Fitting a nanobody to a nuclear transport factor 2 family protein

A site that mixes oily and polar groups poses two problems at once: a binder must cover the hydrophobic surface closely, and it must replace the hydrogen bonds that polar groups lose when water is displaced. The target here, a nuclear transport factor 2 family protein from Actinoplanes, presented such a mixture across its helices, strands and loops. Every structure and binding effect described below was predicted by computation, not measured.

Target sequence: MSELASRLVRVLDEKRYDAMASVFTEDAVVATPTGEARGLAALVEKAQTNRPDGVMTQSFLTNQLITVDGATATIDANLLVVFIREGGSSNLFGERYHLTAVRTAHGWRISRVGGTPLWEAPVPDLKRLVP

Starting nanobody: EVQLVESGGGLVQAGGSLRLSCAASGRTFSDYSMGWFRQAPGKERTFVARISSIGDVTYYADSVKGRFTISRDNAKNTVYLQMNSLKPEDTAIYYCAAEKLESALLLKKYWGQGTQVTVSS

Predicted structure:
């Protein structure tokens, strides 16, 4: 279960959108208090929208509380994302994740990402060390 | 839904100036950070400038620092881009954008239709 949560943020940071099917169910949902996207194709499109060329992310998903009940599981965790952008527009974004996972024939997959944004802060002097 | 309309583009000589405007309608303008992006022919859309929702922090691409200034007037629901010392390399369609991060996976982002800026040598 903890590996599944790690794969979630890793495929996004590495922009491996073709691998998102190994993390999410086909009908997976991301939801916040004011918005949602439904289905794997929509999640891929939203992930790409947040990570255009010239934007890199580094994500940290920590303090996981995992509950398994039969073929379903939940993961509560803290998410910190560093958005690395050109021109000093980089920022930190703090969010609480509530993930729902289901057991499939191919292993565990995330069916829902519940997100609660908590804070953000600019980092105007953040320097990108890799291309 | 937020609708964005750019204006102020045109043809200008190198070294000249233009001021772009972007009028917003719809949802609460003051909740969104606002930005300008540009797209040269055959290239991908690139970041130019961004201003925080209340206007206290601004960001610029290195290629425009010191020449371009972004500002906003929340009472008029308008964001501006003052472009000085224009170069032929600044020739592009300029797009206004409104953004609000609702999640690391869910960005609300709205785009304008774009306004052409052409800088002749």
């Amino acid at each position: 279960m903890s590996e599944l949560a790690s794969r979630l943020v890793r495929v996004l940071d590495e922009k491996r959108y073709d691998a998102m099917a190994s993390v999410f169910t086909e009908d997976a949902v991301v939801a916040t208090p004011t918005g949602e996207a439904r289905g794997l194709a929509a999640l891929v499109e939203k992930a790409q929208t947040n990570r255009p060329d010239g934007v890199m992310t580094q994500s940290f998903l920590t303090n996981q509380l995992i509950t398994v009940d039969g073929a379903t599981a939940t993961i509560d965790a803290n998410l910190l994302v560093v958005f690395i952008r050109e021109g000093g527009s980089s920022n930190l974004f703090g969010e609480r994740y509530h993930l729902t996972a289901v057991r499939t024939a191919h292993g565990w997959r995330i069916s829902r990402v519940g997100g609660t944004p908590l804070w953000e802060a600019p980092v105007p002097d953040l320097k990108r060390l890799v291309p | 839904e937020v609708q964005l309309v750019e204006s102020g583009g045109g043809l200008v000589q190198a070294g000249g100036s233009l001021r772009l405007s972007c009028a917003a309608s719809g949802r609460t303008f003051s909740d969104y950070s606002m930005g300008w992006f540009r797209q040269a022919p055959g290239k991908e859309r690139t970041f130019v400038a961004r201003i925080s929702s209340i206007g206290d922090v601004t960001y610029y691409a290195d290629s425009v620092k010191g020449r371009f200034t972004i500002s906003r007037d929340n009472a008029k629901n308008t964001v501006y881009l003052q472009m000085n010392s224009l170069k032929p390399e600044d020739t592009a369609i300029y797009y206004c954008a409104a953004e609000k991060l609702e999640s690391a996976l869910l960005l609300k982002k709205y785009w304008g239709q774009g306004t052409q800026v052409t800088v002749s040598s």

Residues are numbered sequentially along each chain, without an antibody numbering scheme. Swaps were always in the binder, and the residues they touched belong to the target. Each round was compared with the parent, the best design up to that point, and only an improvement replaced it.

Round 1 made E102N/L105E in the binder's CDR3 loop. The starting design had no dependable placement on the target, so neither old residue had assignable contacts. Computed binding went down. The variant could not be placed reliably either, leaving no structural explanation.

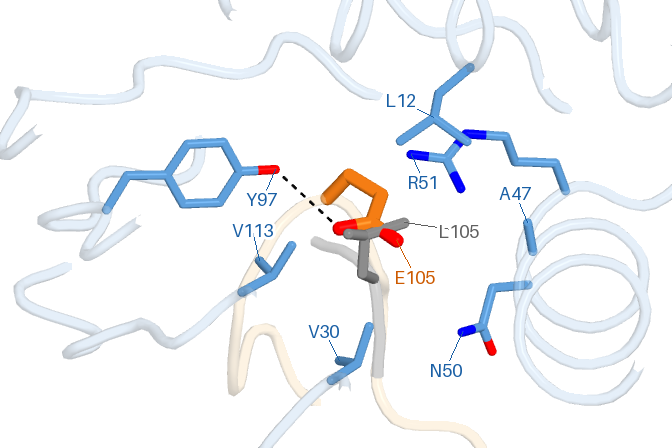
L105E near the target's L12, V30 and Y97, with the old side chain gray, the new one orange and target residues blue. Only one of the repeated predictions is pictured each time, with dashes for its possible hydrogen bonds; the discussion ignores those that don't recur across predictions.

Round 2 combined Y59G in CDR2 with L107I in CDR3, again at positions without known partners. The modelled interaction became much stronger, and this design became the parent. A defined complex emerged, with G59 just brushing the target's G87–S89 loop and I107 resting against N50. Removing the tyrosine may have let that loop approach, although the pairing left each swap's share unknown.

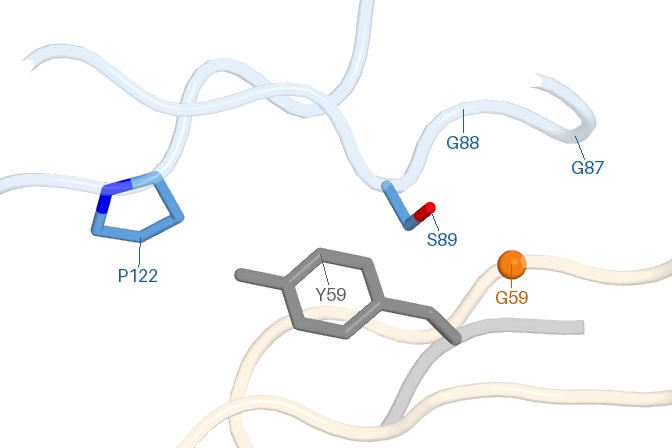
Y59G beside the target's G87, G88, S89 and P122.

Round 3 introduced V57I/E102R/L105F. In the parent, V57 of CDR2 lay against the target's P122 and P124, E102 hydrogen-bonded to T34, and L105 sat among L12, V30 and V113. The combination was predicted to be severely damaging. The complex lost its defined arrangement, and with two enlarged hydrophobic residues and a charge reversal arriving together, no single cause could be identified.

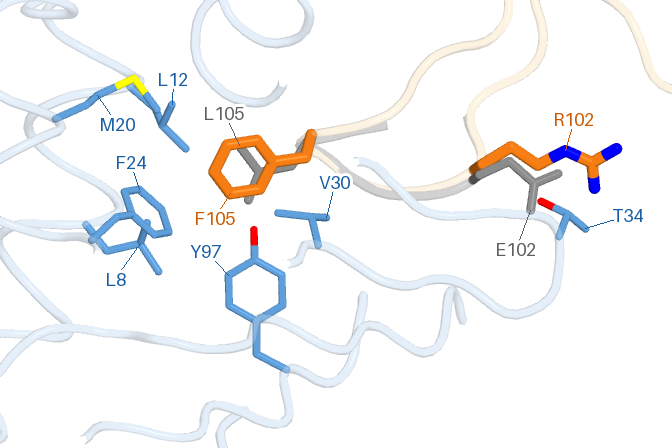
L105F and E102R with the target's L12, F24, V30 and T34.

Round 4 tested I107H, replacing the isoleucine that leaned on the target's N50. Computed binding fell sharply, and no reliable placement remained. A flat, polar imidazole was presumably a poor substitute for a compact aliphatic group against this helix.

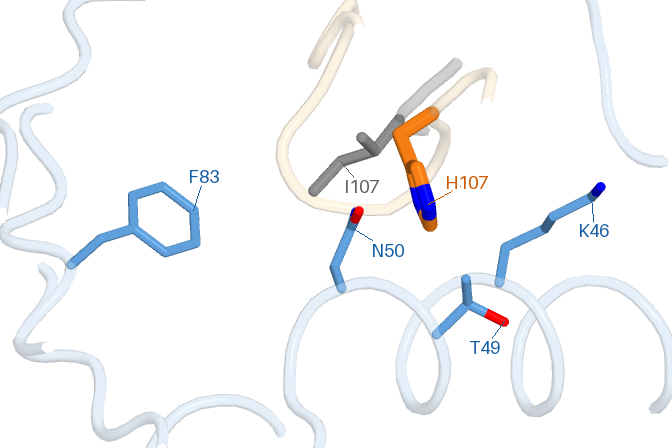
I107H near the target's K46, T49, N50 and F83.

Round 5 made L105V/L106I. L105 touched the target's L12, V30 and V113, while L106 lay along G35, E36 and K46. The variant was inferior by the score. V105 kept only V30 of those partners, though its backbone bonded to N50, and I106 shifted to V30, T32, A37 and K46. The shorter valine probably left hydrophobic space unfilled, but the isoleucine may also have contributed.

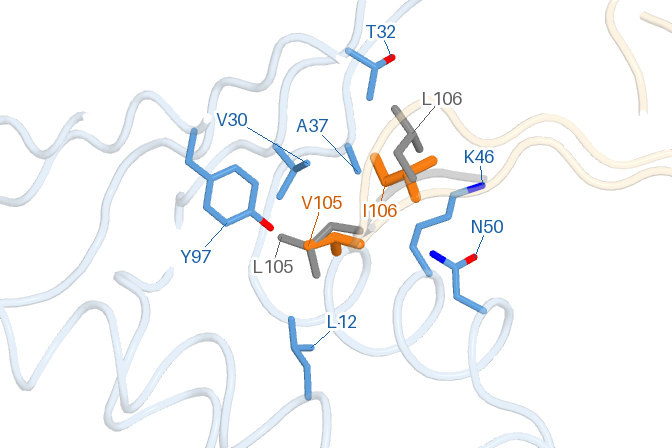
L105V and L106I among the target's L12, V30, T32, A37 and K46.

Round 6 tried L101R in CDR3, where leucine rested on the target's F83 and F93. The swap was predicted to be deleterious. Arginine retained both aromatic contacts and added a hydrogen bond to N50, but brought its positive charge close to R85. Repulsion plausibly outweighed the new bond, and the binder's R50 also lost its contact with R85.

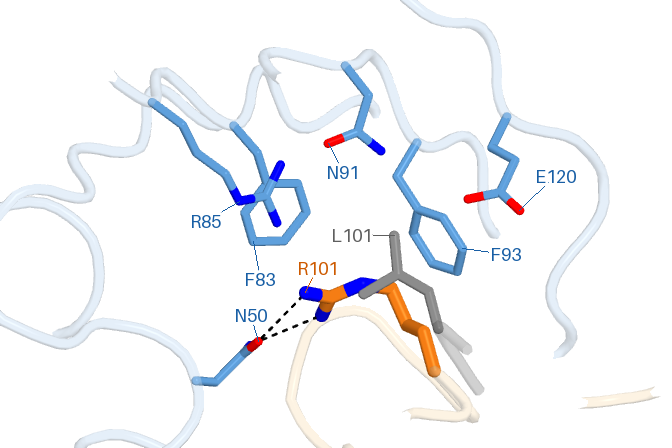
L101R with the target's N50, F83, R85 and F93.

Round 7 made E102S, shortening the residue that hydrogen-bonded to the target's T34. The modelled interaction became far weaker, and the binder no longer settled in a dependable position. Serine can form hydrogen bonds, but it lacks the reach and negative charge of glutamate, either of which may have mattered.

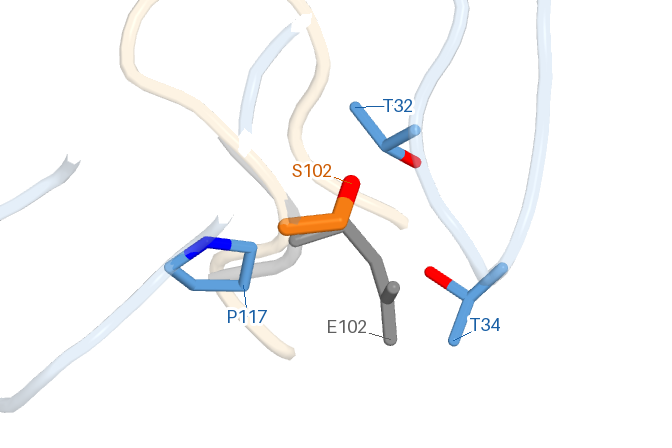
E102S near the target's T32, T34 and P117.

Round 8 introduced L105W at the leucine surrounded by the target's L12, V30 and V113. Computed binding went up, and the variant became the parent. Tryptophan kept those partners, reached F24, L43 and Y97, and hydrogen-bonded to Y97, while its backbone bonded to N50. The indole seemed to fill a hydrophobic pocket that leucine had only partly occupied. The gain came even though the binder's E102 lost its bond to T34, so that bond alone was unlikely to explain the glutamate's value.

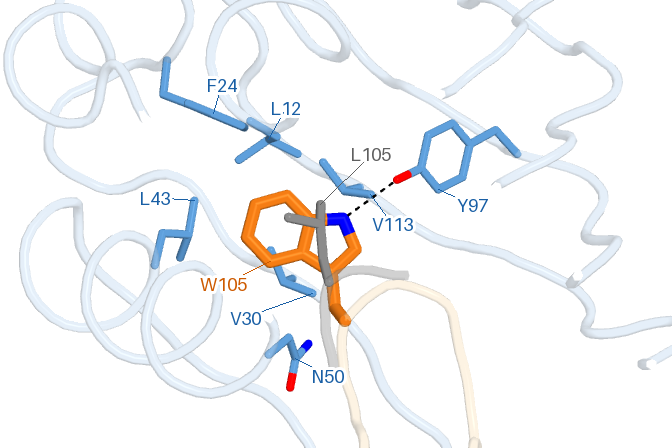
L105W among the target's L12, F24, V30, L43 and Y97.

Round 9 tested W105F, replacing the indole that spanned this pocket and bonded to the target's Y97. The result was inferior by the score. Phenylalanine still touched L12, F24, V30 and L43 and added M20 and A47, but lost Y97 and V113. Its smaller ring, with no hydrogen-bond donor, apparently suited this parent less well.

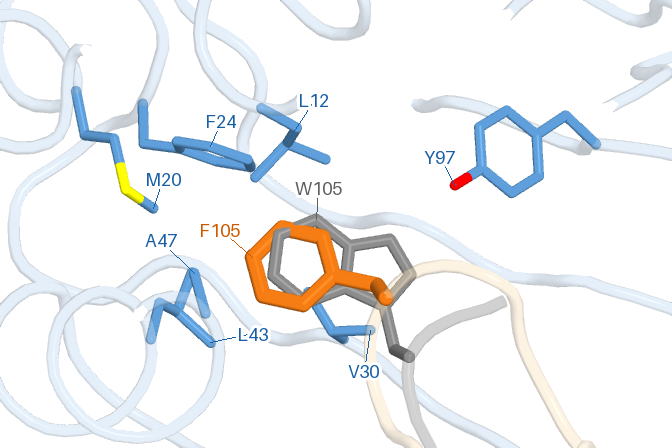
W105F among the target's L12, M20, F24, A47 and Y97.

Round 10 made V57I alone, at the valine lying against the target's P122 and P124. The swap was predicted to be strongly deleterious. Isoleucine kept only P122, and the surrounding interface shifted: the binder's R50 left R85 and its S52 left P122. A new salt bridge from the binder's K65 to D125 did not compensate. There was probably too little room for even one extra carbon.

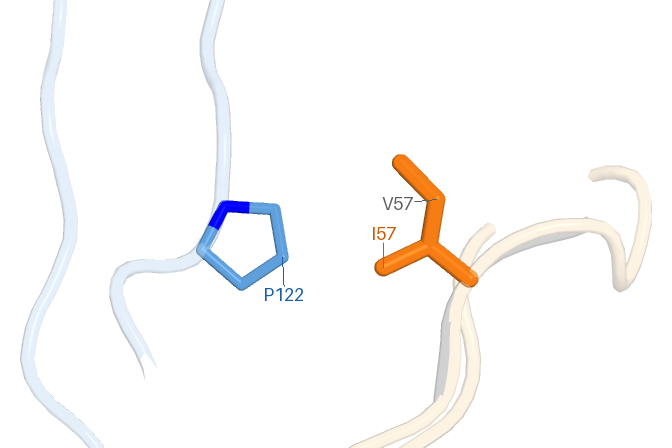
V57I beside the target's P122, with the old binder laid onto the new pose.

Round 11 combined G55R/L101Q/W105Y. G55 in CDR2 had no steady partner, L101 rested on the target's F83 and F93, and W105 filled the pocket and bonded to Y97. The set was predicted to be advantageous and became the parent. R55 reached P122. Q101 kept both phenylalanine contacts and bonded to N50, as arginine had, but without placing a charge near R85. Y105 lay against L12, V30, L43, K46 and A47 and hydrogen-bonded to the backbone of L43. Each change made chemical sense, but none could be credited individually.

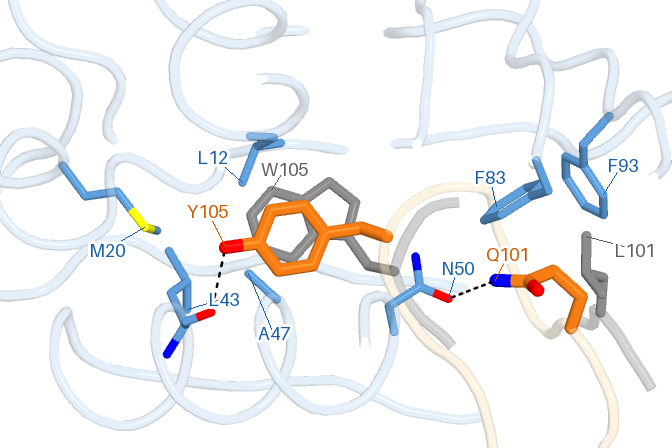
W105Y and L101Q with the target's L12, L43, N50, F83 and F93.

Round 12 tried T58Y in CDR2, where threonine only grazed the target's G87–S89 loop. Computed binding went down. Tyrosine grazed the same residues and gained no partner, so the contacts did not explain the loss.

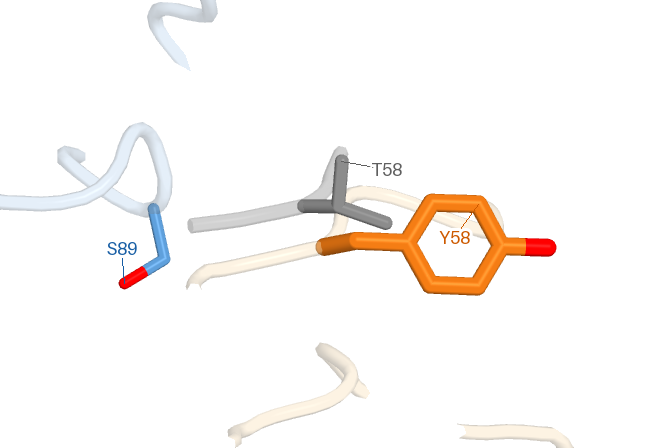
T58Y near the target's S89.

Round 13 paired V57G/Y105F. V57 now touched the target's S89, P122 and P124, and Y105 occupied the pocket with its bond to L43. The pair was predicted to be neutral, and the parent was kept. G57 made only faint contact with S89, while F105 retained most of the hydrophobic contacts without the hydrogen bond. Elsewhere the binder's I54 gained N91 and A121, and the backbone of its I107 bonded to K46. These adjustments may have offset the losses, and neither the valine nor the tyrosine hydroxyl appeared indispensable.

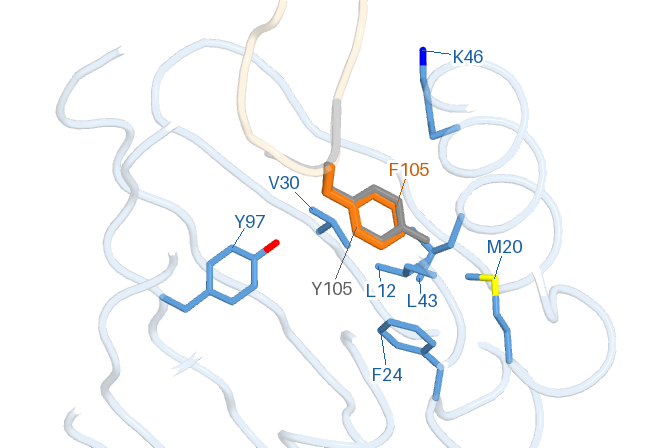
Y105F among the target's L12, V30, L43 and K46.

Round 14 introduced T58H/Q101T/Y105V. T58 skimmed the target's G87–S89 loop, Q101 engaged N50, F83 and F93, and Y105 filled the pocket. The modelled interaction weakened greatly. H58 remained peripheral, T101 kept the phenylalanines but lost N50, and V105 touched only L12 and V30. An underfilled pocket and a missing hydrogen bond were likely contributors, though their effects were not separated.

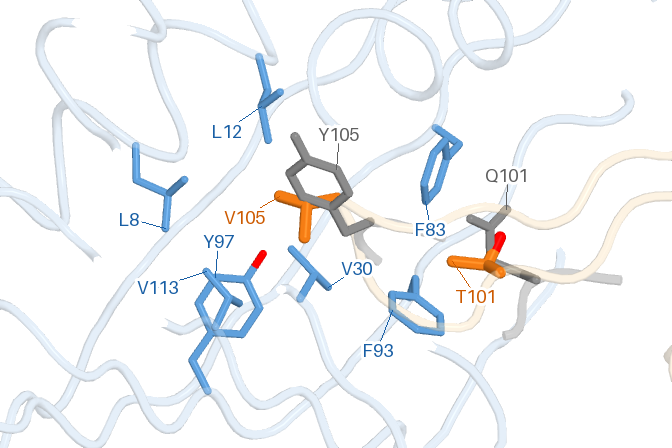
Y105V and Q101T with the target's L12, V30, F83 and F93.

Round 15 made G59Y, restoring the starting tyrosine where glycine lightly met the target's G87–S89 loop. Computed binding dropped steeply. The ring made fuller contact with all three loop residues, but the backbone hydrogen bond between the binder's Y60 and the target's G87 disappeared, as did the contacts of binder R50 with R85 and binder V57 with S89. The side chain seemed to act as a wedge, which supported a real role for glycine in round 2.

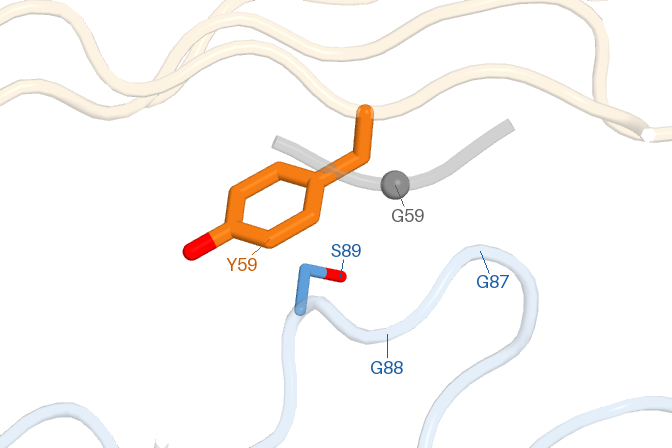
G59Y beside the target's G87, G88 and S89.

Round 16 combined R50Q/R55H in CDR2. The binder's R50 lay against the target's R85, despite their like charges, and hydrogen-bonded to both the side chain and backbone of S89. R55 touched P122. The pair was predicted to be damaging. Q50 still met S89 but formed neither bond, and H55 had no steady partner. Any relief of repulsion was apparently worth less than the interactions given up.

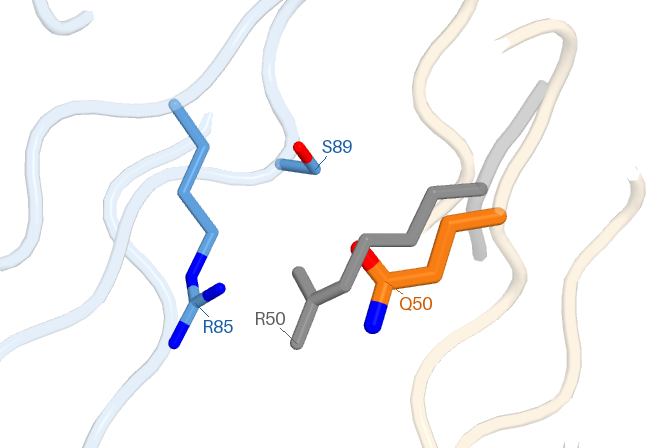
R50Q with the target's R85 and S89.

Round 17 made E102R/L106F/K109R in CDR3. E102 hydrogen-bonded to the target's T34, L106 touched V30, E36 and K46, and K109 lay on T49 and bonded to its backbone. The variant was far inferior by the score. R102 moved to P33, F106 exchanged E36 for A47, and R109 left T49 for P52, bringing its charge near R85. Lost polar contacts and added repulsion offered a plausible account, without singling out one swap.

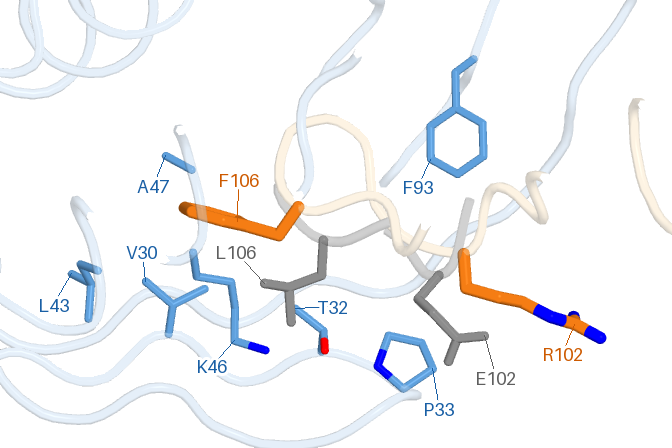
L106F and E102R with the target's V30, P33, K46 and A47.

Round 18 paired I54F in CDR2 with S103R in CDR3. I54 rested on the target's E120 and P122, while S103 lay at the fringe of T32, F93, E95 and P117. Computed binding went down drastically, and the complex could no longer be placed reliably. Either larger side chain might have caused crowding, since light contact need not mean spare room.

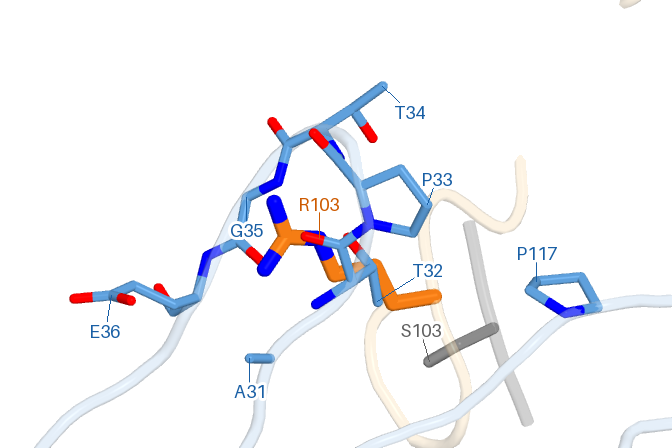
S103R near the target's T32, P33, T34 and P117, with the variant laid onto the earlier design's pose.

The best design overall came from round 11 and differed from the start by G55R/Y59G/L101Q/L105Y/L107I. Its predicted binding was far stronger, and its modelled interface was well defined.

Final nanobody: EVQLVESGGGLVQAGGSLRLSCAASGRTFSDYSMGWFRQAPGKERTFVARISSIRDVTGYADSVKGRFTISRDNAKNTVYLQMNSLKPEDTAIYYCAAEKQESAYLIKKYWGQGTQVTVSS

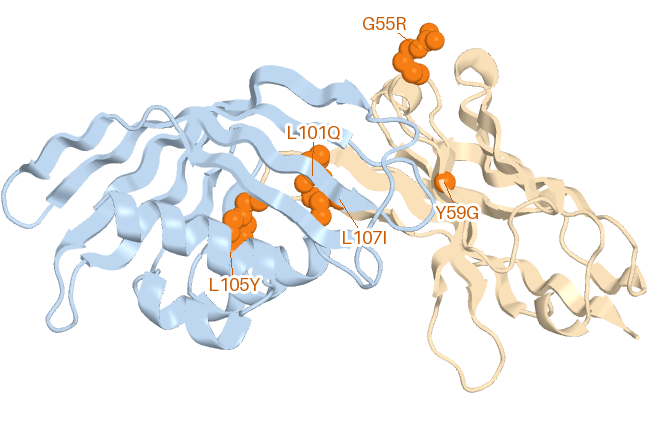
The whole final complex, with the target pale blue, the binder pale orange and the side chains that differ from the start as orange spheres.

For this target, the predictions favored an aromatic residue at binder position 105, filling the pocket around the target's L12, V30 and L43. Tryptophan and tyrosine both featured in improvements, phenylalanine depended on context, and designs with valine fared poorly. Around that anchor, the models favored an uncharged residue at 101 able to cover the target's F83 and F93, ideally glutamine reaching N50, together with glutamate at 102 and isoleucine at 107. The binder's L106 and K109 completed the contacts along the target's K46–N50 helix, although neither was tested alone.

On the CDR2 side, the predictions favored glycine at 59, letting the binder's Y60 backbone meet the target's G87, and keeping the binder's R50 bonded to S89 and its I54 and R55 against P122. They argued against anything larger than valine at 57, rings at 58 or 59, histidine at 107, replacement of E102, and new positive charge near the target's R85.